# Mutational analysis of a minibinder against a GNAT acetyltransferase

The target is an acetyltransferase (GNAT) domain-containing protein from Gammaproteobacteria, and the sequence used may represent one domain of it. The binding site consists mainly of its N-terminal strand and a neighboring helix.

Target sequence: MLEITKADIAHAERIQALLVQLGYNASIAEIKSGLDSQDPHSDLYVATLEGRVIAFMSLIYFYYFPIQKQNCRITAIVVDEQVRKTGVGTQLIQFAQVKARQRACAQLEVTTSLERKATQAYYEHKGFIKASFRYYLNLSNKAFNI

Starting minibinder, 67 residues: QFHLKIPQFQPGEPIEYKLEVWEKQLEEAKERYERAKKEGASPEILEDYRDTIEFAEFQIEELKEEQ

Structure prediction before any mutation:
Amino acid sequence: MLEITKADIAHAERIQALLVQLGYNASIAEIKSGLDSQDPHSDLYVATLEGRVIAFMSLIYFYYFPIQKQNCRITAIVVDEQVRKTGVGTQLIQFAQVKARQRACAQLEVTTSLERKATQAYYEHKGFIKASFRYYLNLSNKAFNI
Amino acid sequence: QFHLKIPQFQPGEPIEYKLEVWEKQLEEAKERYERAKKEGASPEILEDYRDTIEFAEFQIEELKEEQ
């Protein structure tokens, strides 16, 4: 039986291990701090099989002014590599659609890297539409002036 | 905290069986939601029941399209 529940501090070590599979390197302390956050515009979920956390999904909800609608974005989704191809990823995306509809979101967004073409094909098969590029500018090395 | 429970089916199980399982879960979740609402449950508790209802409805709709 697969169980989906909100993530909490007890899941921090398993969430870190899953985020490492996505290529992130946040510390346990950083993850615990994020899990303790009470942001009403963010939902964090784990999926459990047989009492073991095997997946993580992070959602944000935001007002998208250009269309005058709420949107939902999957900011992270990862299934443990040992249980991939079991339908867990599909069930998490379906759950994200339910959460987005409950918030009256107009769209469910997901971002993938340009180098992950198999992941892109998966989302297109699920009915996602390729839309635009995302550009990043690193701000951590710059001072701000007021 | 309430958990969304998702049955895992074996490959080749009949669609009729999967529908029966999800329809039972949907009915049970609706009954629990109405009871919790009548008892003044918190929005968070009601959200958990609503998640189960809507996920079950999504699964039932998907399975009916496969028939």
């Amino acid at each position: 039986m697969l169980e989906i529940t909100k993530a909490d501090i007890a899941h921090a070590e398993r969430i870190q291990a899953l985020l490492v599979q996505l290529g992130y390197n946040a510390s346990i302390a950083e993850i615990k701090s994020g899990l303790d956050s009470q942001d009403p515009h963010s939902d964090l979920y784990v999926a459990t099989l047989e009492g073991r956390v095997i997946a993580f999904m992070s959602l944000i909800y935001f007002y998208y002014f250009p269309i005058q609608k709420q949107n939902c974005r999957i900011t992270a989704i990862v299934v443990d590599e040992q249980v991939r191809k079991t339908g867990v990823g599909t069930q998490l995306i379906q759950f994200a659609q339910v959460k987005a509809r409950q918030r009256a979101c107009a769209q469910l967004e997901v971002t993938t890297s340009l180098e992950r073409k198999a992941t892109q094909a998966y989302y297109e098969h699920k009915g996602f539409i390729k839309a635009s590029f995302r550009y990043y500018l690193n701000l951590s090395n710059k001072a701000f002036n007021i | 905290q309430f958990h969304l429970k998702i049955p895992q089916f074996q490959p080749g199980e009949p669609i009729e069986y999967k529908l029966e399982v999800w329809e039972k879960q949907l009915e049970e979740a609706k009954e629990r939601y109405e009871r919790a609402k009548k008892e003044g449950a918190s929005p968070e508790i009601l959200e958990d029941y609503r998640d189960t209802i809507e996920f079950a409805e999504f699964q039932i709709e998907e399975l009916k399209e496969e028939q």

Every structure and binding outcome here comes from prediction, not measurement.

In the starting model, Leu4 and Ile6 of the binder's first strand form backbone hydrogen bonds with target Ile4 and Leu2. The binder's second helix lies along the target helix that carries Gln94, Phe95, Lys99 and Gln102. Each step mutates the parent, meaning the best design so far, and is compared with it. Mutations are carried forward only when they improve the prediction.

## Step 1: F2P

F2P is computed to be unfavorable. Binder Phe2 sits in the loop before the first strand and only grazes target Thr5, so its contacts do not explain the loss. The variant cannot be placed reliably on the target, but proline may restrict the backbone leading into the paired strand.

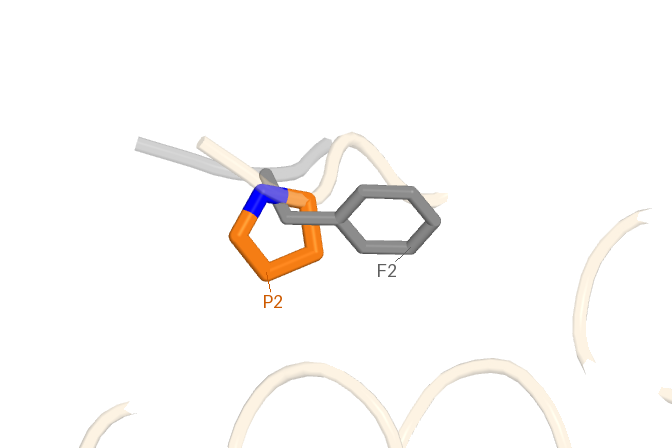
F2P is shown with the old side chain gray and the new one orange; target residues, blue in the close-ups, are too distant to appear here. Throughout, dashed lines are the polar contacts of just the one model drawn; the text follows the consensus of the predictions, so the two can differ.

## Step 2: Q1D/L4P/K5Y

With Q1D/L4P/K5Y, the modelled interaction gets much weaker. In the parent, Gln1 brushes target Thr5 and Lys6, Leu4 pairs with target Ile4 and rests against Phe95, and Lys5 lies over target Met1 and Glu3. The new contacts are uncertain. Proline lacks the amide hydrogen used in strand pairing, which makes L4P a likely cause, although it is not tested alone.

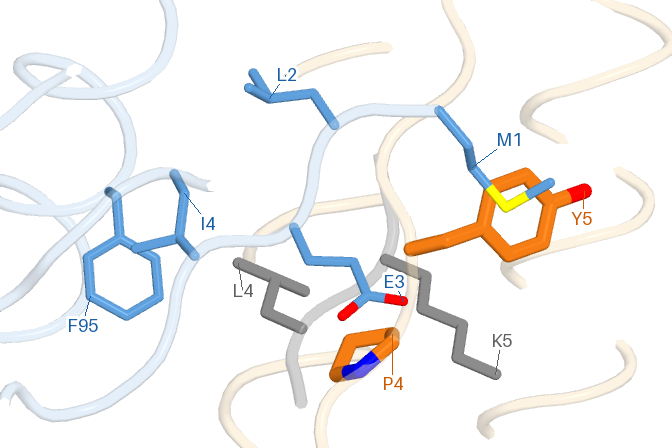
L4P and K5Y beside target Met1, Leu2, Glu3, Ile4 and Phe95.

## Step 3: K5R/Q8G/E54Q

K5R/Q8G/E54Q is predicted to destabilize the complex, and no dependable binding geometry emerges. Glycine removes the binder's Gln8 side chain, which touches target Leu2 and hydrogen bonds to Gln91, and may loosen the loop. Arg5 enlarges the residue over target Met1 and Glu3, while Gln54 neutralizes a hydrogen-bond partner of target Gln102. Any of these could contribute.

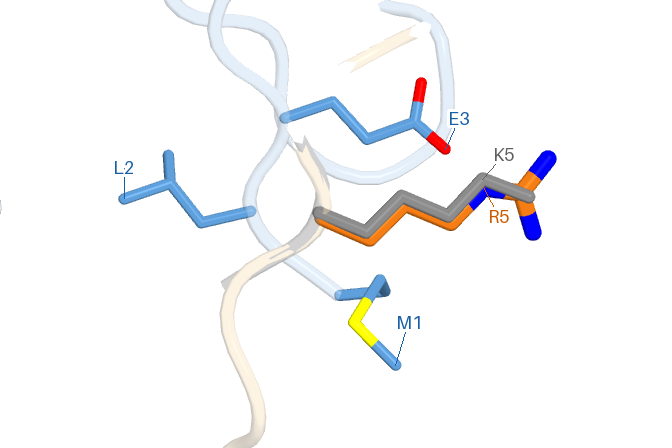
K5R with target Met1, Leu2 and Glu3.

## Step 4: Q8Y/F55K

The pair Q8Y/F55K is computed to be strongly unfavorable. Phe55, on the binder's second helix, normally lies against target Gln94 and Phe95. Lysine would bring a charge to this partly nonpolar patch, and tyrosine may not reproduce the hydrogen bond from Gln8 to target Gln91. Both explanations are inferences, since the variant's position is unresolved.

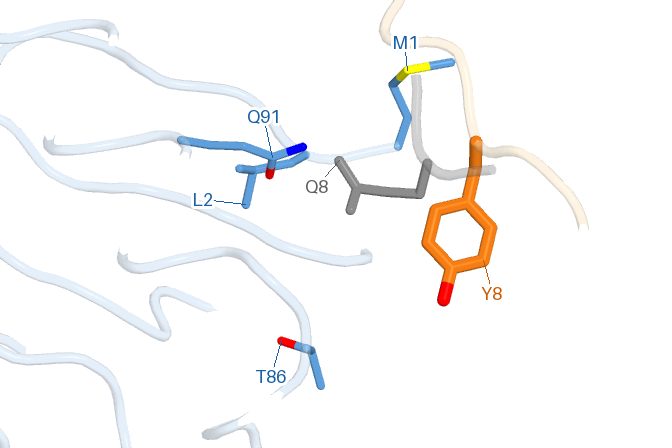
Q8Y, overlaid on the parent's pose, near target Met1, Leu2, Thr86 and Gln91.

## Step 5: H3N/D51R

A large destabilization is predicted for H3N/D51R. Binder His3 contacts target Thr5, while Asp51 touches target Phe95, forms a salt bridge with Lys99 and hydrogen bonds to Gln102. The variant has no reliable placement, but reversing the charge beside target Lys99 plausibly turns attraction into repulsion. The share due to H3N is unknown.

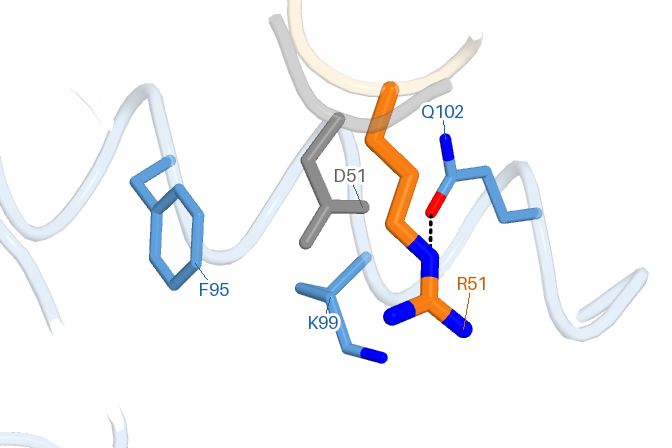
D51R with target Phe95, Lys99 and Gln102.

## Step 6: I6M

I6M alone makes the modelled interaction much weaker. Binder Ile6 pairs with the backbone of target Leu2 and fits among Leu2, Ile4 and Gln91; the contacts of methionine cannot be assigned. Both residues are hydrophobic, so shape probably matters. Isoleucine branches at its beta carbon and favors an extended strand, whereas methionine is longer and more flexible.

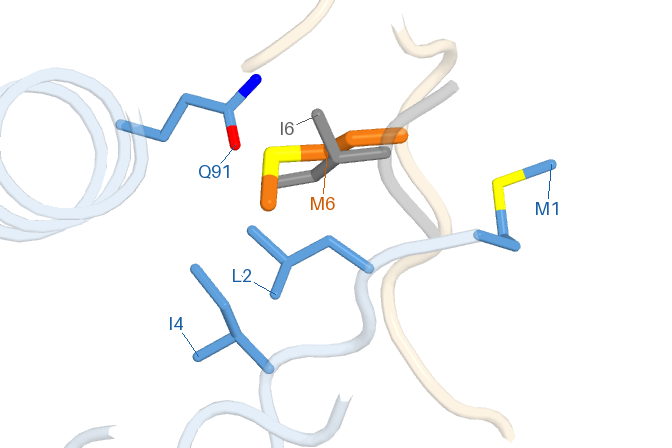
I6M beside target Met1, Leu2, Ile4 and Gln91.

## Step 7: E54R/F55L/F58M

E54R/F55L/F58M is predicted to destabilize the complex severely, leaving its arrangement uncertain. On the parent's helix, Glu54 hydrogen bonds to target Gln102, while Phe55 and Phe58 cover target Gln94, Phe95 and Gln97. The mutations reverse a charge and remove both rings. The helices may fit together less well as a result, but no single mutation can be blamed.

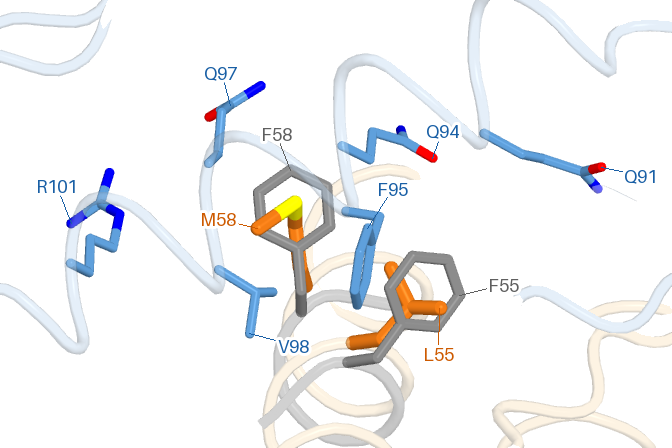
F55L and F58M with target Gln91, Gln94, Phe95, Gln97, Val98 and Arg101.

## Step 8: R50Y

The modelled interaction gets weaker with R50Y. Binder Arg50, on the second helix, makes only glancing contact with target Gln102, and the tyrosine variant yields no trustworthy arrangement. A flexible, charged side chain becomes a neutral aromatic one, but the contacts do not explain the loss.

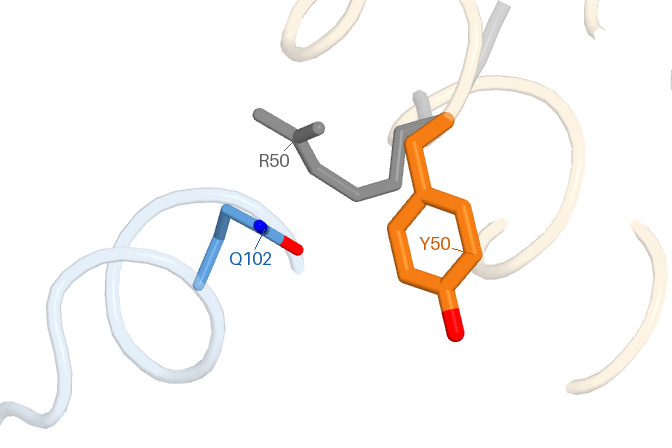
R50Y near target Gln102.

## Step 9: F2Y/H3R

F2Y/H3R is computed to be favorable, and this variant becomes the parent. Binder Arg3 keeps the contact that histidine makes with target Thr5 and adds a salt bridge to target Glu3. Tyr2 has no persistent target contact, where phenylalanine has a marginal one. The long, positive arginine reaching an acidic neighbor is the likelier source of the gain, though neither mutation is isolated.

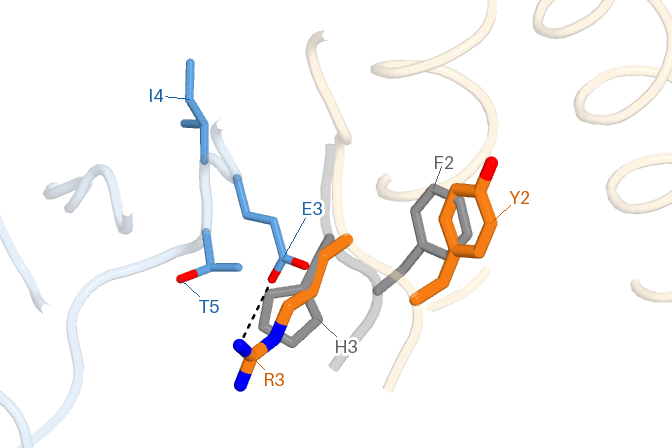
H3R and F2Y beside target Glu3, Ile4 and Thr5.

## Step 10: R3K/K5E/I6L

For R3K/K5E/I6L, the computed effect is highly unfavorable, and the new contacts are undetermined. Lysine shortens the binder residue that bridges to target Glu3, and Glu5 would put a negative charge beside that same acid. Leu6 loses the beta branch next to target Leu2 and Ile4, as methionine does in step 6. Both charge and strand shape may suffer.

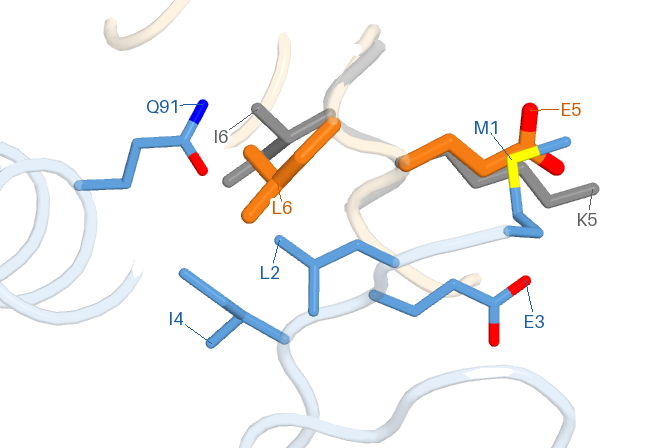
I6L and K5E with target Met1, Leu2, Glu3, Ile4 and Gln91.

## Step 11: R50F/E54D/F55Q

R50F/E54D/F55Q greatly weakens the modelled interaction, with no well-defined complex. Glutamine replaces the binder ring that meets target Gln94 and Phe95, and aspartate shortens the reach toward target Gln102. Position 50 again receives an aromatic residue, as in step 8. Lost nonpolar contact at position 55 is one plausible cause among these.

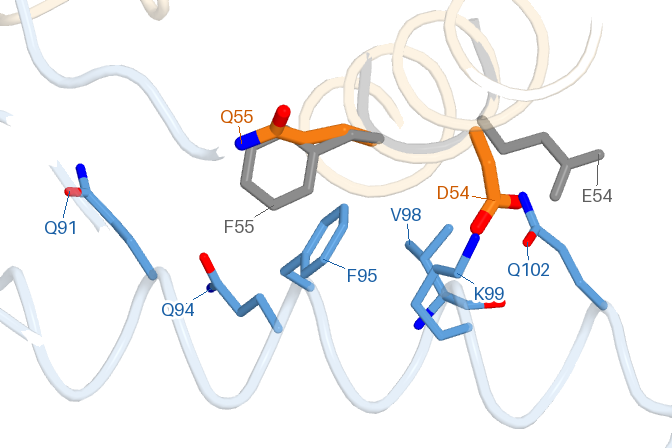
F55Q and E54D, overlaid on the parent's pose, near target Gln94, Phe95, Val98, Lys99 and Gln102.

## Step 12: K5R/F55Y/Q59L

K5R/F55Y/Q59L is predicted to destabilize the complex sharply. Binder Arg5 adds a salt bridge to target Glu3, and Tyr55 keeps the ring's contacts while hydrogen bonding to target Gln94 and the Gln91 backbone. Leu59 still touches target Gln94 but gives up its hydrogen bond. Packing is also lost between binder Pro7 and target Met1, and between binder Asp51 and target Lys99. The added polar contacts may not repay the cost of removing those groups from water, although the contacts alone do not account for so large a loss.

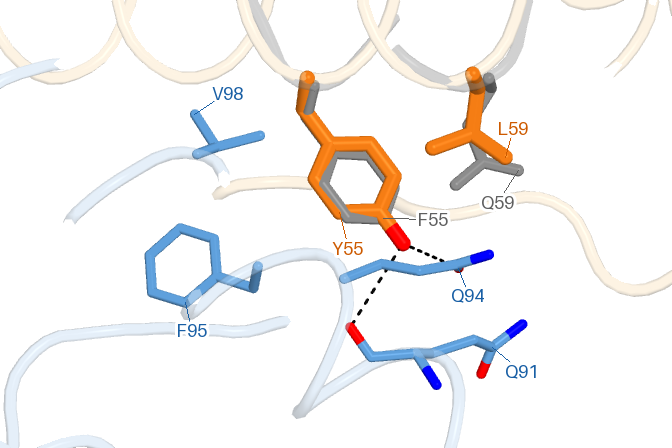
F55Y and Q59L with target Gln91, Gln94, Phe95 and Val98.

## Step 13: I6V/Q59M

I6V/Q59M leaves the modelled interaction essentially unchanged, so the parent is retained. Binder Val6, beta-branched like isoleucine, preserves the strand pairing and the contacts with target Leu2, Ile4 and Gln91. Met59 rests against target Gln94 without hydrogen bonding, while binder Glu62 gains a bond to that residue. Binder Lys5, Pro7 and Asp51 lose contact with target Glu3, Met1 and Phe95, respectively. Gains and losses appear to balance.

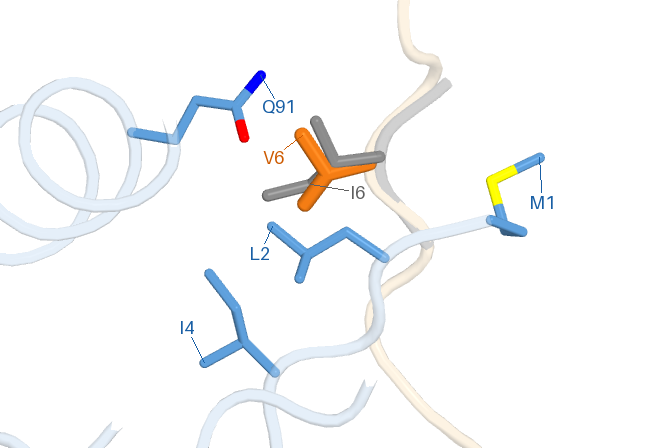
I6V beside target Met1, Leu2, Ile4 and Gln91.

## Step 14: F58H/Q59E

The combination F58H/Q59E is computed to be unfavorable. In the current parent, Phe58 spans target Gln94, Gln97, Val98 and Arg101. The smaller, more polar histidine reaches only Gln94, to which both it and Glu59 hydrogen bond. Binder Glu54 and Phe55 gain contacts nearby, but Glu47 loses a salt bridge with target Lys6. That loss, or the greater polarity of the helix face, may outweigh the gains.

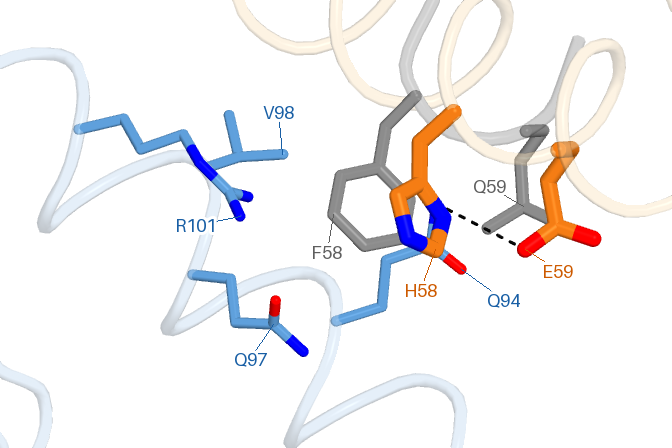
F58H and Q59E with target Gln94, Gln97, Val98 and Arg101.

## Step 15: I6V/E54S/F58L

With I6V/E54S/F58L, the modelled interaction gets stronger, and all three mutations pass into the parent. Binder Val6 again preserves the strand contacts. Ser54 trades the hydrogen bond with target Gln102 for contact with Val98, and Leu58 keeps a nonpolar surface against target Gln94 and Gln97.

Elsewhere, binder Gln8, Glu47 and Glu62 gain contacts with target Leu2, Gln102 and Gln94, respectively, while Lys5, Glu47 and Asp51 lose those with target Glu3, Lys6 and Phe95. Smaller side chains may let the helices settle together better, but the individual effects are not separated.

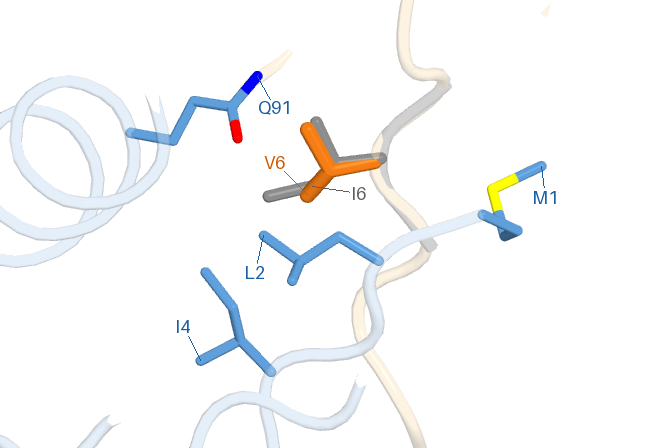
I6V with target Met1, Leu2, Ile4 and Gln91.

## Step 16: K5R/P7Q

K5R/P7Q is predicted to be strongly destabilizing. Binder Lys5 and Pro7 both lie against target Met1, and their replacements cannot be located with confidence. Losing proline may free the loop at the end of the paired strand. K5R also appears in the unfavorable steps 3 and 12, so it may contribute, although it is never tested alone.

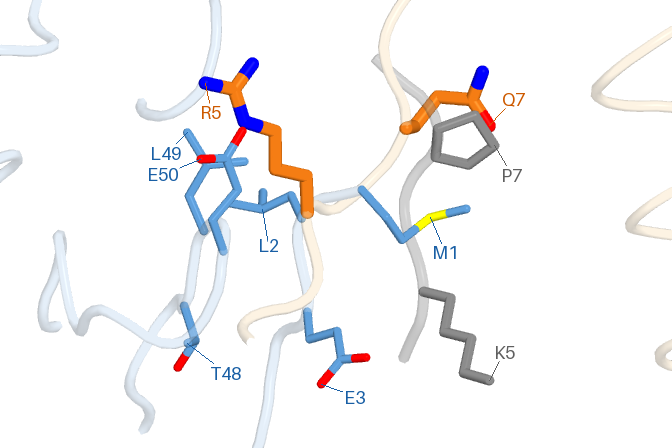
K5R and P7Q, overlaid on the parent's pose, near target Met1 to Glu3 and Thr48 to Glu50.

## Step 17: D48N

D48N is predicted to stabilize the complex and is kept. Neither aspartate nor asparagine at this position on the binder's second helix makes lasting contact with the target, so the effect appears indirect. Binder Tyr2 now meets target Lys6 and Phe95, and binder Glu47 regains its salt bridge with Lys6 while leaving Gln102. Removing a negative charge next to Glu47 may allow this local rearrangement.

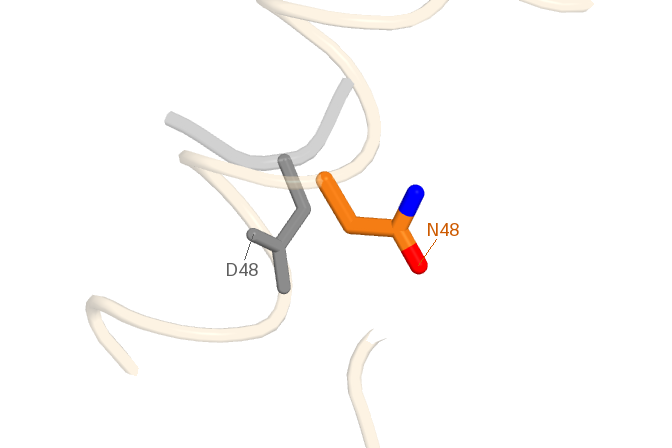
D48N, with no target residue close enough to be drawn.

## Final design

The best design is the product of step 17 and carries F2Y/H3R/I6V/D48N/E54S/F58L. Its modelled interaction is much stronger than that of the starting design, and its interface is predicted with confidence.

Final sequence: QYRLKVPQFQPGEPIEYKLEVWEKQLEEAKERYERAKKEGASPEILENYRDTISFAELQIEELKEEQ

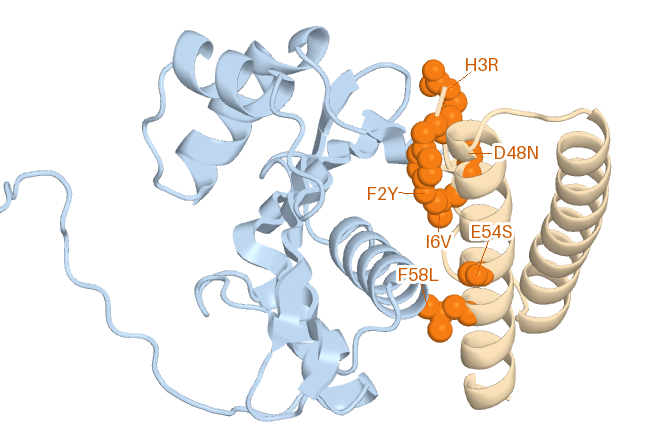
The final complex, with the target pale blue, the binder pale orange and side chains that differ from the start as orange spheres.

## What the target wants from a binder

The predictions favor a binder strand paired with target Leu2 and Ile4, with leucine at binder position 4 and a beta-branched valine or isoleucine at position 6. Around this core, they favor Arg3 reaching target Glu3, Lys5 and Pro7 against target Met1, and Gln8 bonded to target Gln91.

On the binder helix, they favor Phe55 against target Gln94, Phe95 and Val98, and acidic residues at positions 47 and 51 facing target Lys99, with Glu47 also reaching Lys6. The smaller Ser54 and Leu58 suit the models in combination, as does neutral Asn48 as a single mutation. Binder Gln59 and Glu62 hydrogen bond to target Gln94, and Glu62 also bridges to target Lys126.

The predictions disfavor proline at binder position 2, methionine at 6 and tyrosine at 50. Evidence from combined mutations also argues against proline within the strand, a positive charge at 51, and replacing Lys5 or Phe55, even when the replacement adds polar contacts.